# Designing a minibinder for a bacterial EVE domain-containing protein

Target sequence: MAGHWIFKTDPAQYSFQNLLHDRKITWKQVHNTLALKELRNIKLGDIIIIYHDGDEQQLVGTAEAVSNPYQNPDSEDPRFLVVDIKAIKKLTKAVPLWEIKSNSMLKDIDLVNIPELNVDSIDFEMWEEIMVLAKERVK

Starting minibinder: NPDEGLTEEEKEIRRAVRKEMEKFAEEVEKYIAGYPRHVRIRILIYVEDAKGDLDWVPPKKSFKAFEKKKKELEKIAERIIEEYRQ

Computed backbone of the complex, before any changes:
Amino acid sequence: MAGHWIFKTDPAQYSFQNLLHDRKITWKQVHNTLALKELRNIKLGDIIIIYHDGDEQQLVGTAEAVSNPYQNPDSEDPRFLVVDIKAIKKLTKAVPLWEIKSNSMLKDIDLVNIPELNVDSIDFEMWEEIMVLAKERVK
Amino acid sequence: NPDEGLTEEEKEIRRAVRKEMEKFAEEVEKYIAGYPRHVRIRILIYVEDAKGDLDWVPPKKSFKAFEKKKKELEKIAERIIEEYRQ
């Protein structure tokens, strides 16, 4: 079964709409040690939900990992890992932070409670709950 | 590898700095143990980043860098705790 992840991005810098336009990018935004530990566990084919931080604070779309994590070729520092992702689709209904916080299954997600964290894993049940809130079919 | 190409003297300096940083990290963990998990993790992210950063400072400068990081981390921890209390 594919792993499930949330990536946080500032839409003023790089939005899900940008990802839809680009179709595929190398995701280079992950720099802190805790987030890199999470990123290291991503596998080709894993599903990612994009979270818009900043003023929006909502889950907005899905993407798929199209590589395993690898060393950022643009950085001299080998600690920094990247992953290639492609857009899947915009969520039918964006899922705002207040709705996540109101949900007993989702309210304790680390990414929601830890501003510095911008990659987090979620289990399948959390994924299903998010998809239900987003008015998406669950496979 | 952060130690690649270092002399044995330089590796000894690096190990000593790692030991001091680990000791400081343990002190921070004890200091913050009474706060909620999310507060502790916020602080510990910066501590772990500092450990990584120190491994890429030239060994001859690494104790000075450690002292600077220690002061910065103390201020960061105080700020995060203050934000939580408000």
């Amino acid at each position: 079964m594919a792993g499930h992840w949330i990536f946080k991005t500032d839409p003023a810098q790089y939005s899900f709409q940008n990802l839809l336009h680009d179709r595929k990018i190398t995701w280079k935004q992950v720099h802190n040690t805790l987030a890199l530990k999470e990123l290291r566990n991503i596998k080709l084919g894993d599903i990612i939900i994009i979270y818009h931080d900043g003023d929006e604070q909502q889950l907005v779309g899905t993407a798929e990992a199209v590589s395993n994590p690898y060393q950022n070729p643009d950085s001299e520092d080998p600690r920094f890992l990247v992953v290639d992702i492609k857009a899947i689709k915009k969520l039918t209904k964006a899922v705002p932070l207040w709705e996540i916080k109101s949900n007993s299954m989702l309210k304790d997600i680390d990414l929601v409670n830890i501003p510095e964290l911008n990659v987090d894993s979620i289990d399948f049940e959390m994924w299903e709950e998010i998809m239900v809130l987003a008015k998406e079919r669950v496979k | 590898n952060p130690d690649e190409g270092l002399t044995e003297e330089e590796k000894e300096i690096r190990r000593a700095v790692r030991k001091e940083m680990e000791k400081f990290a343990e002190e921070v963990e004890k200091y913050i143990a009474g706060y909620p998990r999310h507060v502790r993790i916020r602080i510990l992210i910066y501590v772990e980043d500092a450990k990584g950063d120190l491994d890429w400072v030239p060994p001859k400068k690494s104790f000075k860098a450690f002292e600077k990081k220690k002061k910065e981390l103390e201020k960061i921890a105080e700020r995060i705790i203050e934000e939580y209390r408000q």

All structures and outcomes here are computed predictions, not measurements.

## The charged contacts and the middle of helix 2

Trial 1 changes the binder's Arg37 to Glu and Asp53 to Pro, and the variant is predicted to bind worse than the starting design. Both sit on helix 2, where Arg37 forms a salt bridge with the target's Asp110 and Asp53 forms one with its Arg79. The variant cannot be placed reliably, but glutamate would face a like charge, and proline tends to disrupt helices. Neither mutation is kept.

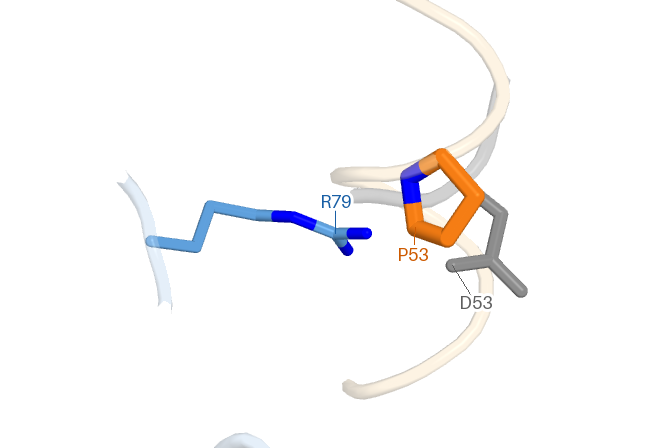
Asp53 to Pro, overlaid on the earlier pose near the target's Arg79, with the old side chain gray, the new one orange and the target blue. Here and below, any dashes link polar atoms that lie close in one sampled model; the text goes by what most predictions agree on, which may be fewer bonds.

Trial 2 pairs Arg37 to Glu with Ile45 to Lys, producing far weaker predicted binding. Ile45 normally rests against the target's Asn32, Leu34 and Glu116. No dependable pose emerges, perhaps because a partly buried charge adds to the loss of the Arg37 salt bridge.

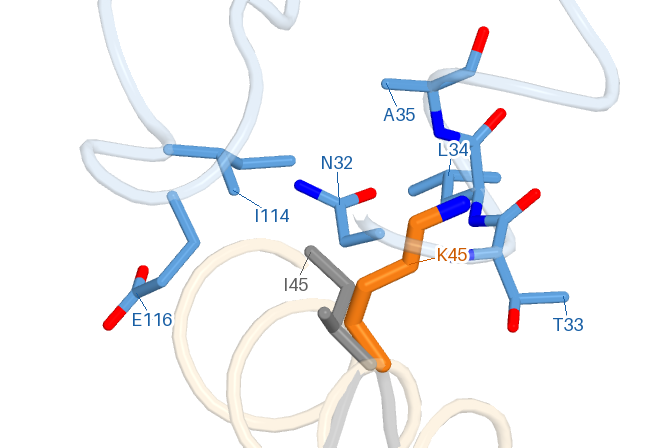
Ile45 to Lys, overlaid on the earlier pose near the target's Asn32, Leu34 and Glu116.

In trial 3, with Glu48 to Asp and Trp56 to Phe, the binder's modelled hold is about the same. The shorter acid still touches the target's Thr33, while the smaller ring shifts from the target's Pro78 to Asp77. The binder's Arg42 also picks up the target's Ile114. These conservative swaps seem tolerated, but the starting design remains the best design so far.

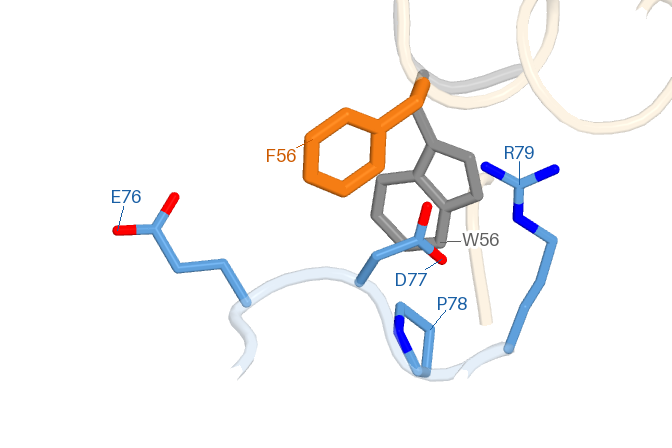
Trp56 to Phe beside the target's Asp77, Pro78 and Arg79.

Trial 4 makes Ile45 to His and Asp49 to Leu, and the hold is expected to loosen greatly. Asp49 lies against the target's Asn32 and hydrogen bonds to both the backbone and side chain of Thr33. The new pose is uncertain, but leucine cannot make those bonds, and histidine puts a polar ring where a hydrocarbon sat.

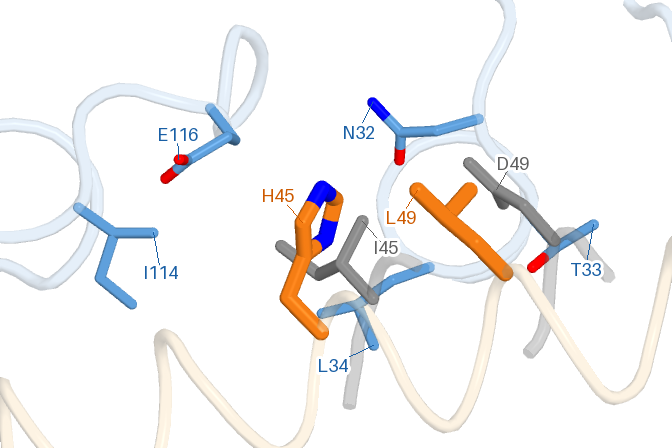
Ile45 to His and Asp49 to Leu near the target's Asn32, Thr33 and Leu34.

## Facing the Glu116 and Asn32 loops

Trial 5, Arg42 to Ile with Tyr46 to Asn, is predicted to bind far worse than the best design so far. Arg42 lies along the target's Pro115 and Glu116 and forms a salt bridge with the latter, while Tyr46 leans on that glutamate and hydrogen bonds to it. The variant finds no convincing position, possibly because isoleucine lacks the charge and asparagine the reach.

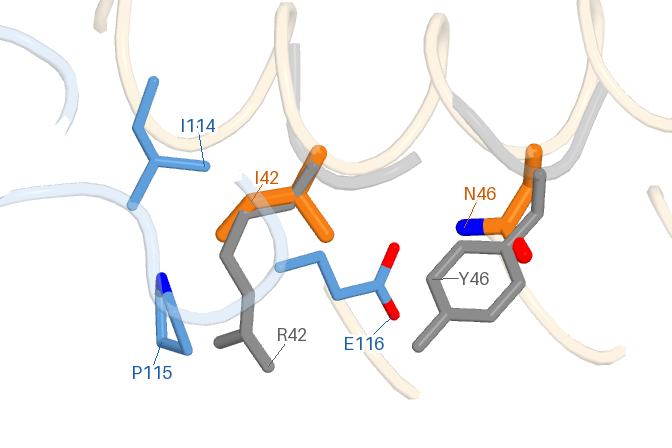
Arg42 to Ile and Tyr46 to Asn near the target's Pro115 and Glu116.

With trial 6's Arg42 to Tyr, Asp49 to Glu and Asp53 to Asn, the binder is expected to bind far worse. Its placement is unresolved. The mutations remove the charges paired with the target's Glu116 and Arg79 and lengthen the side chain bonded to Thr33, so any of them could contribute.

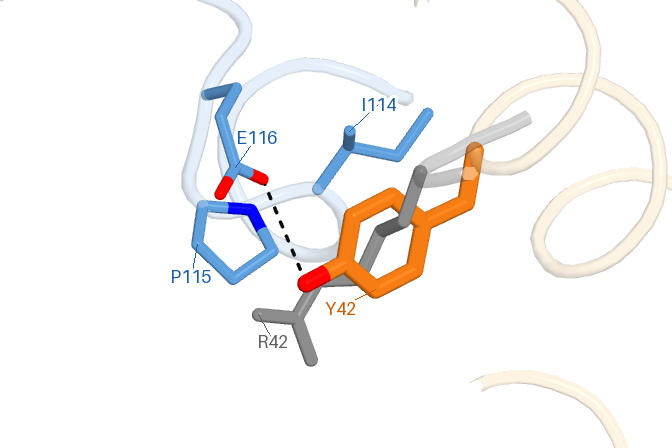
Arg42 to Tyr near the target's Ile114, Pro115 and Glu116.

Trial 7 combines Ile45 to Gly with Glu48 to Arg, giving much weaker computed binding. There is no trustworthy pose to inspect. Glycine would strip away the packing against the target's Leu34 and make the helix more flexible, while arginine would bring a positive charge near the target's Lys37.

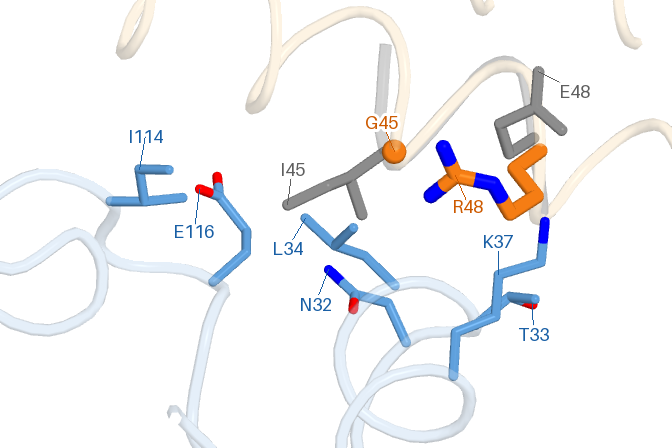
Ile45 to Gly and Glu48 to Arg near the target's Thr33, Leu34 and Lys37.

In trial 8, with Arg42 to Tyr and Ile45 to Phe, the predicted hold is weaker. The geometry is again uncertain. Tyrosine gives up the salt bridge to the target's Glu116, and phenylalanine, though hydrophobic, may be too bulky for isoleucine's place. The starting design still stands.

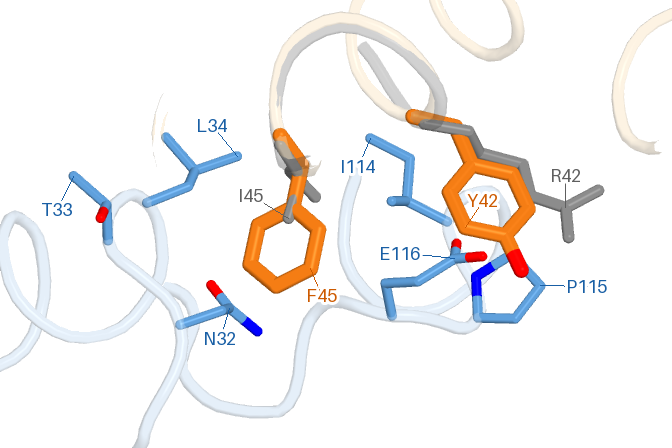
Ile45 to Phe and Arg42 to Tyr, overlaid on the earlier pose near the target's Leu34, Pro115 and Glu116.

## Around Ile114, Thr33 and Arg79

Trial 9 introduces Ile41 to Leu and Gly52 to Ser, and the hold is expected to tighten. Leucine keeps the hydrophobic contact with the target's Ile114. Glycine only grazed the target's Arg79, whereas Ser52 hydrogen bonds to it through both backbone and side chain. Those bonds are an appealing explanation, although the mutations are not tested separately. Both carry forward in the new best design so far.

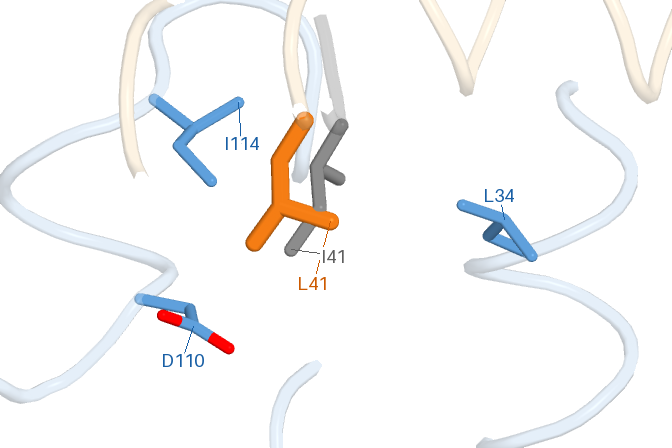
Ile41 to Leu near the target's Leu34, Asp110 and Ile114.

Trial 10, Leu41 to Val with Asp49 to Gln, is predicted to bind worse than that design. Valine still meets the target's Ile114, and glutamine preserves the hydrogen bonds to Thr33. However, position 49 loses its packing against the target's Asn32, and the binder's Glu48 loses Thr33. Close fit may matter here as well as hydrogen bonding. Both mutations are dropped.

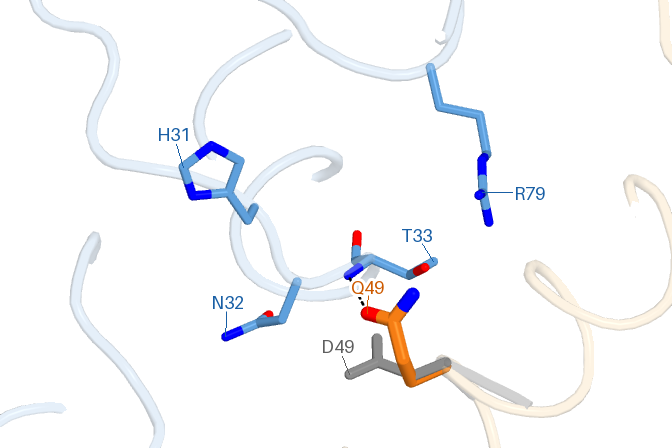
Asp49 to Gln beside the target's Asn32 and Thr33.

With Leu41 to Val, Arg42 to Leu and Ile45 to Asn in trial 11, the binder is expected to bind far worse. The model cannot settle on a pose. Likely costs include the missing charge opposite the target's Glu116 and a polar amide against its Leu34.

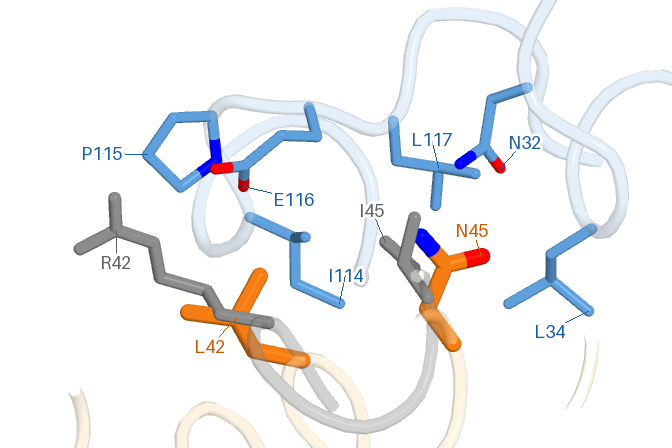
Ile45 to Asn and Arg42 to Leu near the target's Leu34, Ile114 and Glu116.

Trial 12 brings Arg42 to His, Asp49 to Thr and Ser52 to Trp, producing far weaker predicted binding. Without a reliable pose, the causes are guesses. Histidine is a short, mostly neutral substitute opposite the target's Glu116, threonine may miss the bonds to Thr33, and tryptophan may crowd Arg79.

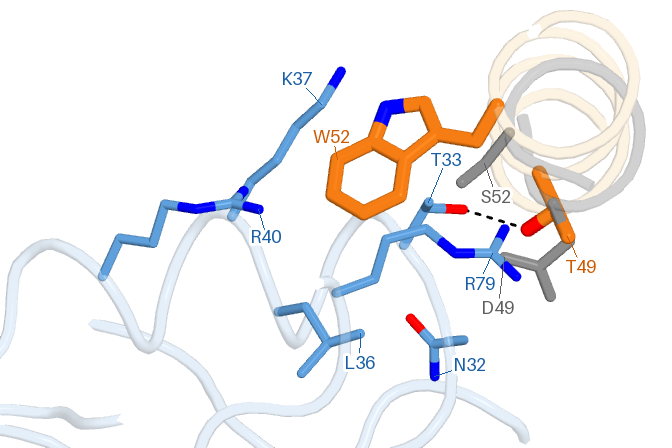
Ser52 to Trp and Asp49 to Thr near the target's Asn32, Thr33 and Arg79.

## The Leu34 patch and the supporting helices

In trial 13, with Ile45 to Val, Ala77 to Val and Arg85 to Glu, the modelled hold is stronger. Val45 keeps isoleucine's contacts with the target's Asn32, Leu34 and Glu116, and the binder's Arg42 gains Ile114. The other mutations lie on helix 3 and make no lasting contact with the target. The smaller side chain may let helix 2 sit closer, but the contacts do not establish the cause. All three are kept.

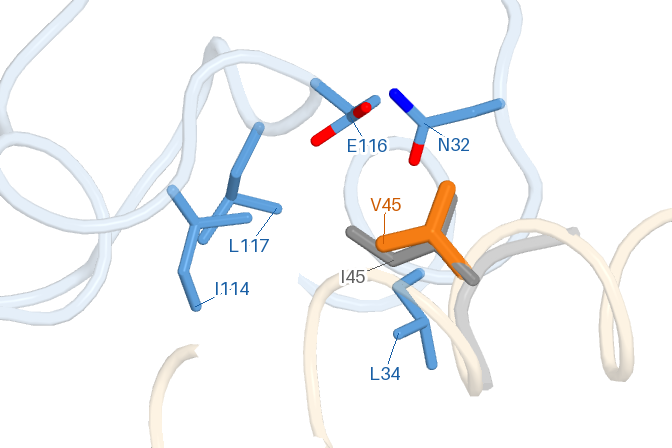
Ile45 to Val among the target's Asn32, Leu34 and Glu116.

Trial 14 changes the binder's Ile32 to Val and Leu44 to Lys, and the hold is predicted to tighten. Position 32, on helix 1, stays out of steady contact. Leu44 only brushed the target's Leu34, but Lys44 lies against it, perhaps using its long hydrocarbon stem while the charged tip stays in water. The binder's Leu41 also gains the target's Asp110. Both mutations join the best design so far.

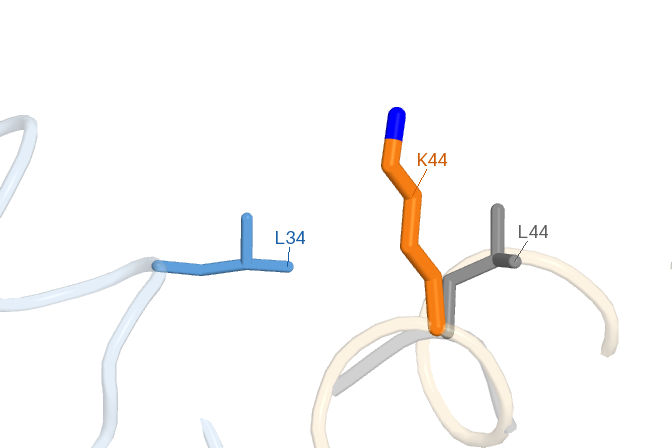
Leu44 to Lys beside the target's Leu34.

Trial 15, with Ile13 to Glu, Val45 to Ile and Ser52 to Tyr, is predicted to bind far worse than the best design so far. Position 13, on helix 1, has no steady target contact, and Ile45 keeps valine's partners. Tyr52 hydrogen bonds to the target's Asp77 and Arg79 backbone and rests on Arg79, while the binder's His38 gains Asn113. However, the binder's Leu41 loses Asp110, Glu48 loses a salt bridge to Lys37, and Trp56 loses Arg79. Since isoleucine was tolerated earlier, the bulky tyrosine may be shifting the helix, or Glu13 may disturb the fold. None is kept.

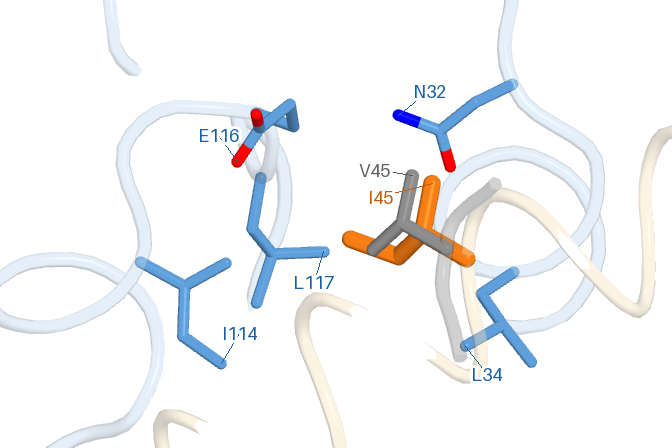
Val45 to Ile among the target's Asn32, Leu34 and Glu116.

With trial 16's Val45 to Thr and Tyr46 to Met, the binder is expected to bind far worse. Threonine is valine's size but polar, and retains only the target's Leu34. Methionine still touches the target's Glu116 but loses the hydrogen bond. The binder's Lys44 also leaves Leu34, which a new contact between His38 and the target's Asn113 apparently cannot offset. Both mutations are dropped.

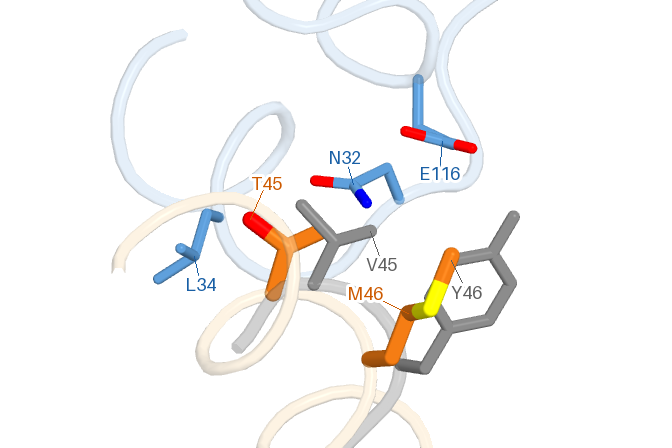
Val45 to Thr and Tyr46 to Met near the target's Asn32, Leu34 and Glu116.

## What the target asks of a binder

The best design overall comes from trial 14. It has a confidently modelled interface and is predicted to bind far better than the start.

Final sequence: NPDEGLTEEEKEIRRAVRKEMEKFAEEVEKYVAGYPRHVRLRIKVYVEDAKSDLDWVPPKKSFKAFEKKKKELEKIVERIIEEYEQ

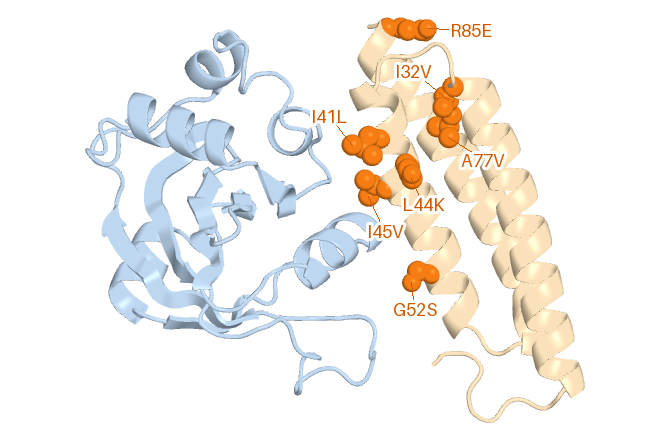
The final complex, with the target pale blue, the binder pale orange and side chains that differ from the start as orange spheres.

The predictions favor a helix 2 with compact hydrophobic residues at its center: Leu41 against the target's Ile114, and Val45 against its Asn32, Leu34 and Glu116. Lys44 adds a long side chain over Leu34.

Around that center, they favor matched charges and hydrogen bonds. The binder's Arg37 pairs with Asp110, Arg42 and Tyr46 hold Glu116, and Asp49 bonds to Thr33. A small Ser52 and an acidic Asp53 engage Arg79. There seems to be some latitude in the acid at position 48, near the target's Thr33 and Lys37, and the aromatic at position 56, near its Pro78.

The predictions disfavor polar residues, rings or glycine at position 45, large rings at 52, proline within the helix, and replacing Arg37, Arg42, Tyr46 or Asp49. Because every trial combines mutations, these preferences are inferred from patterns across trials.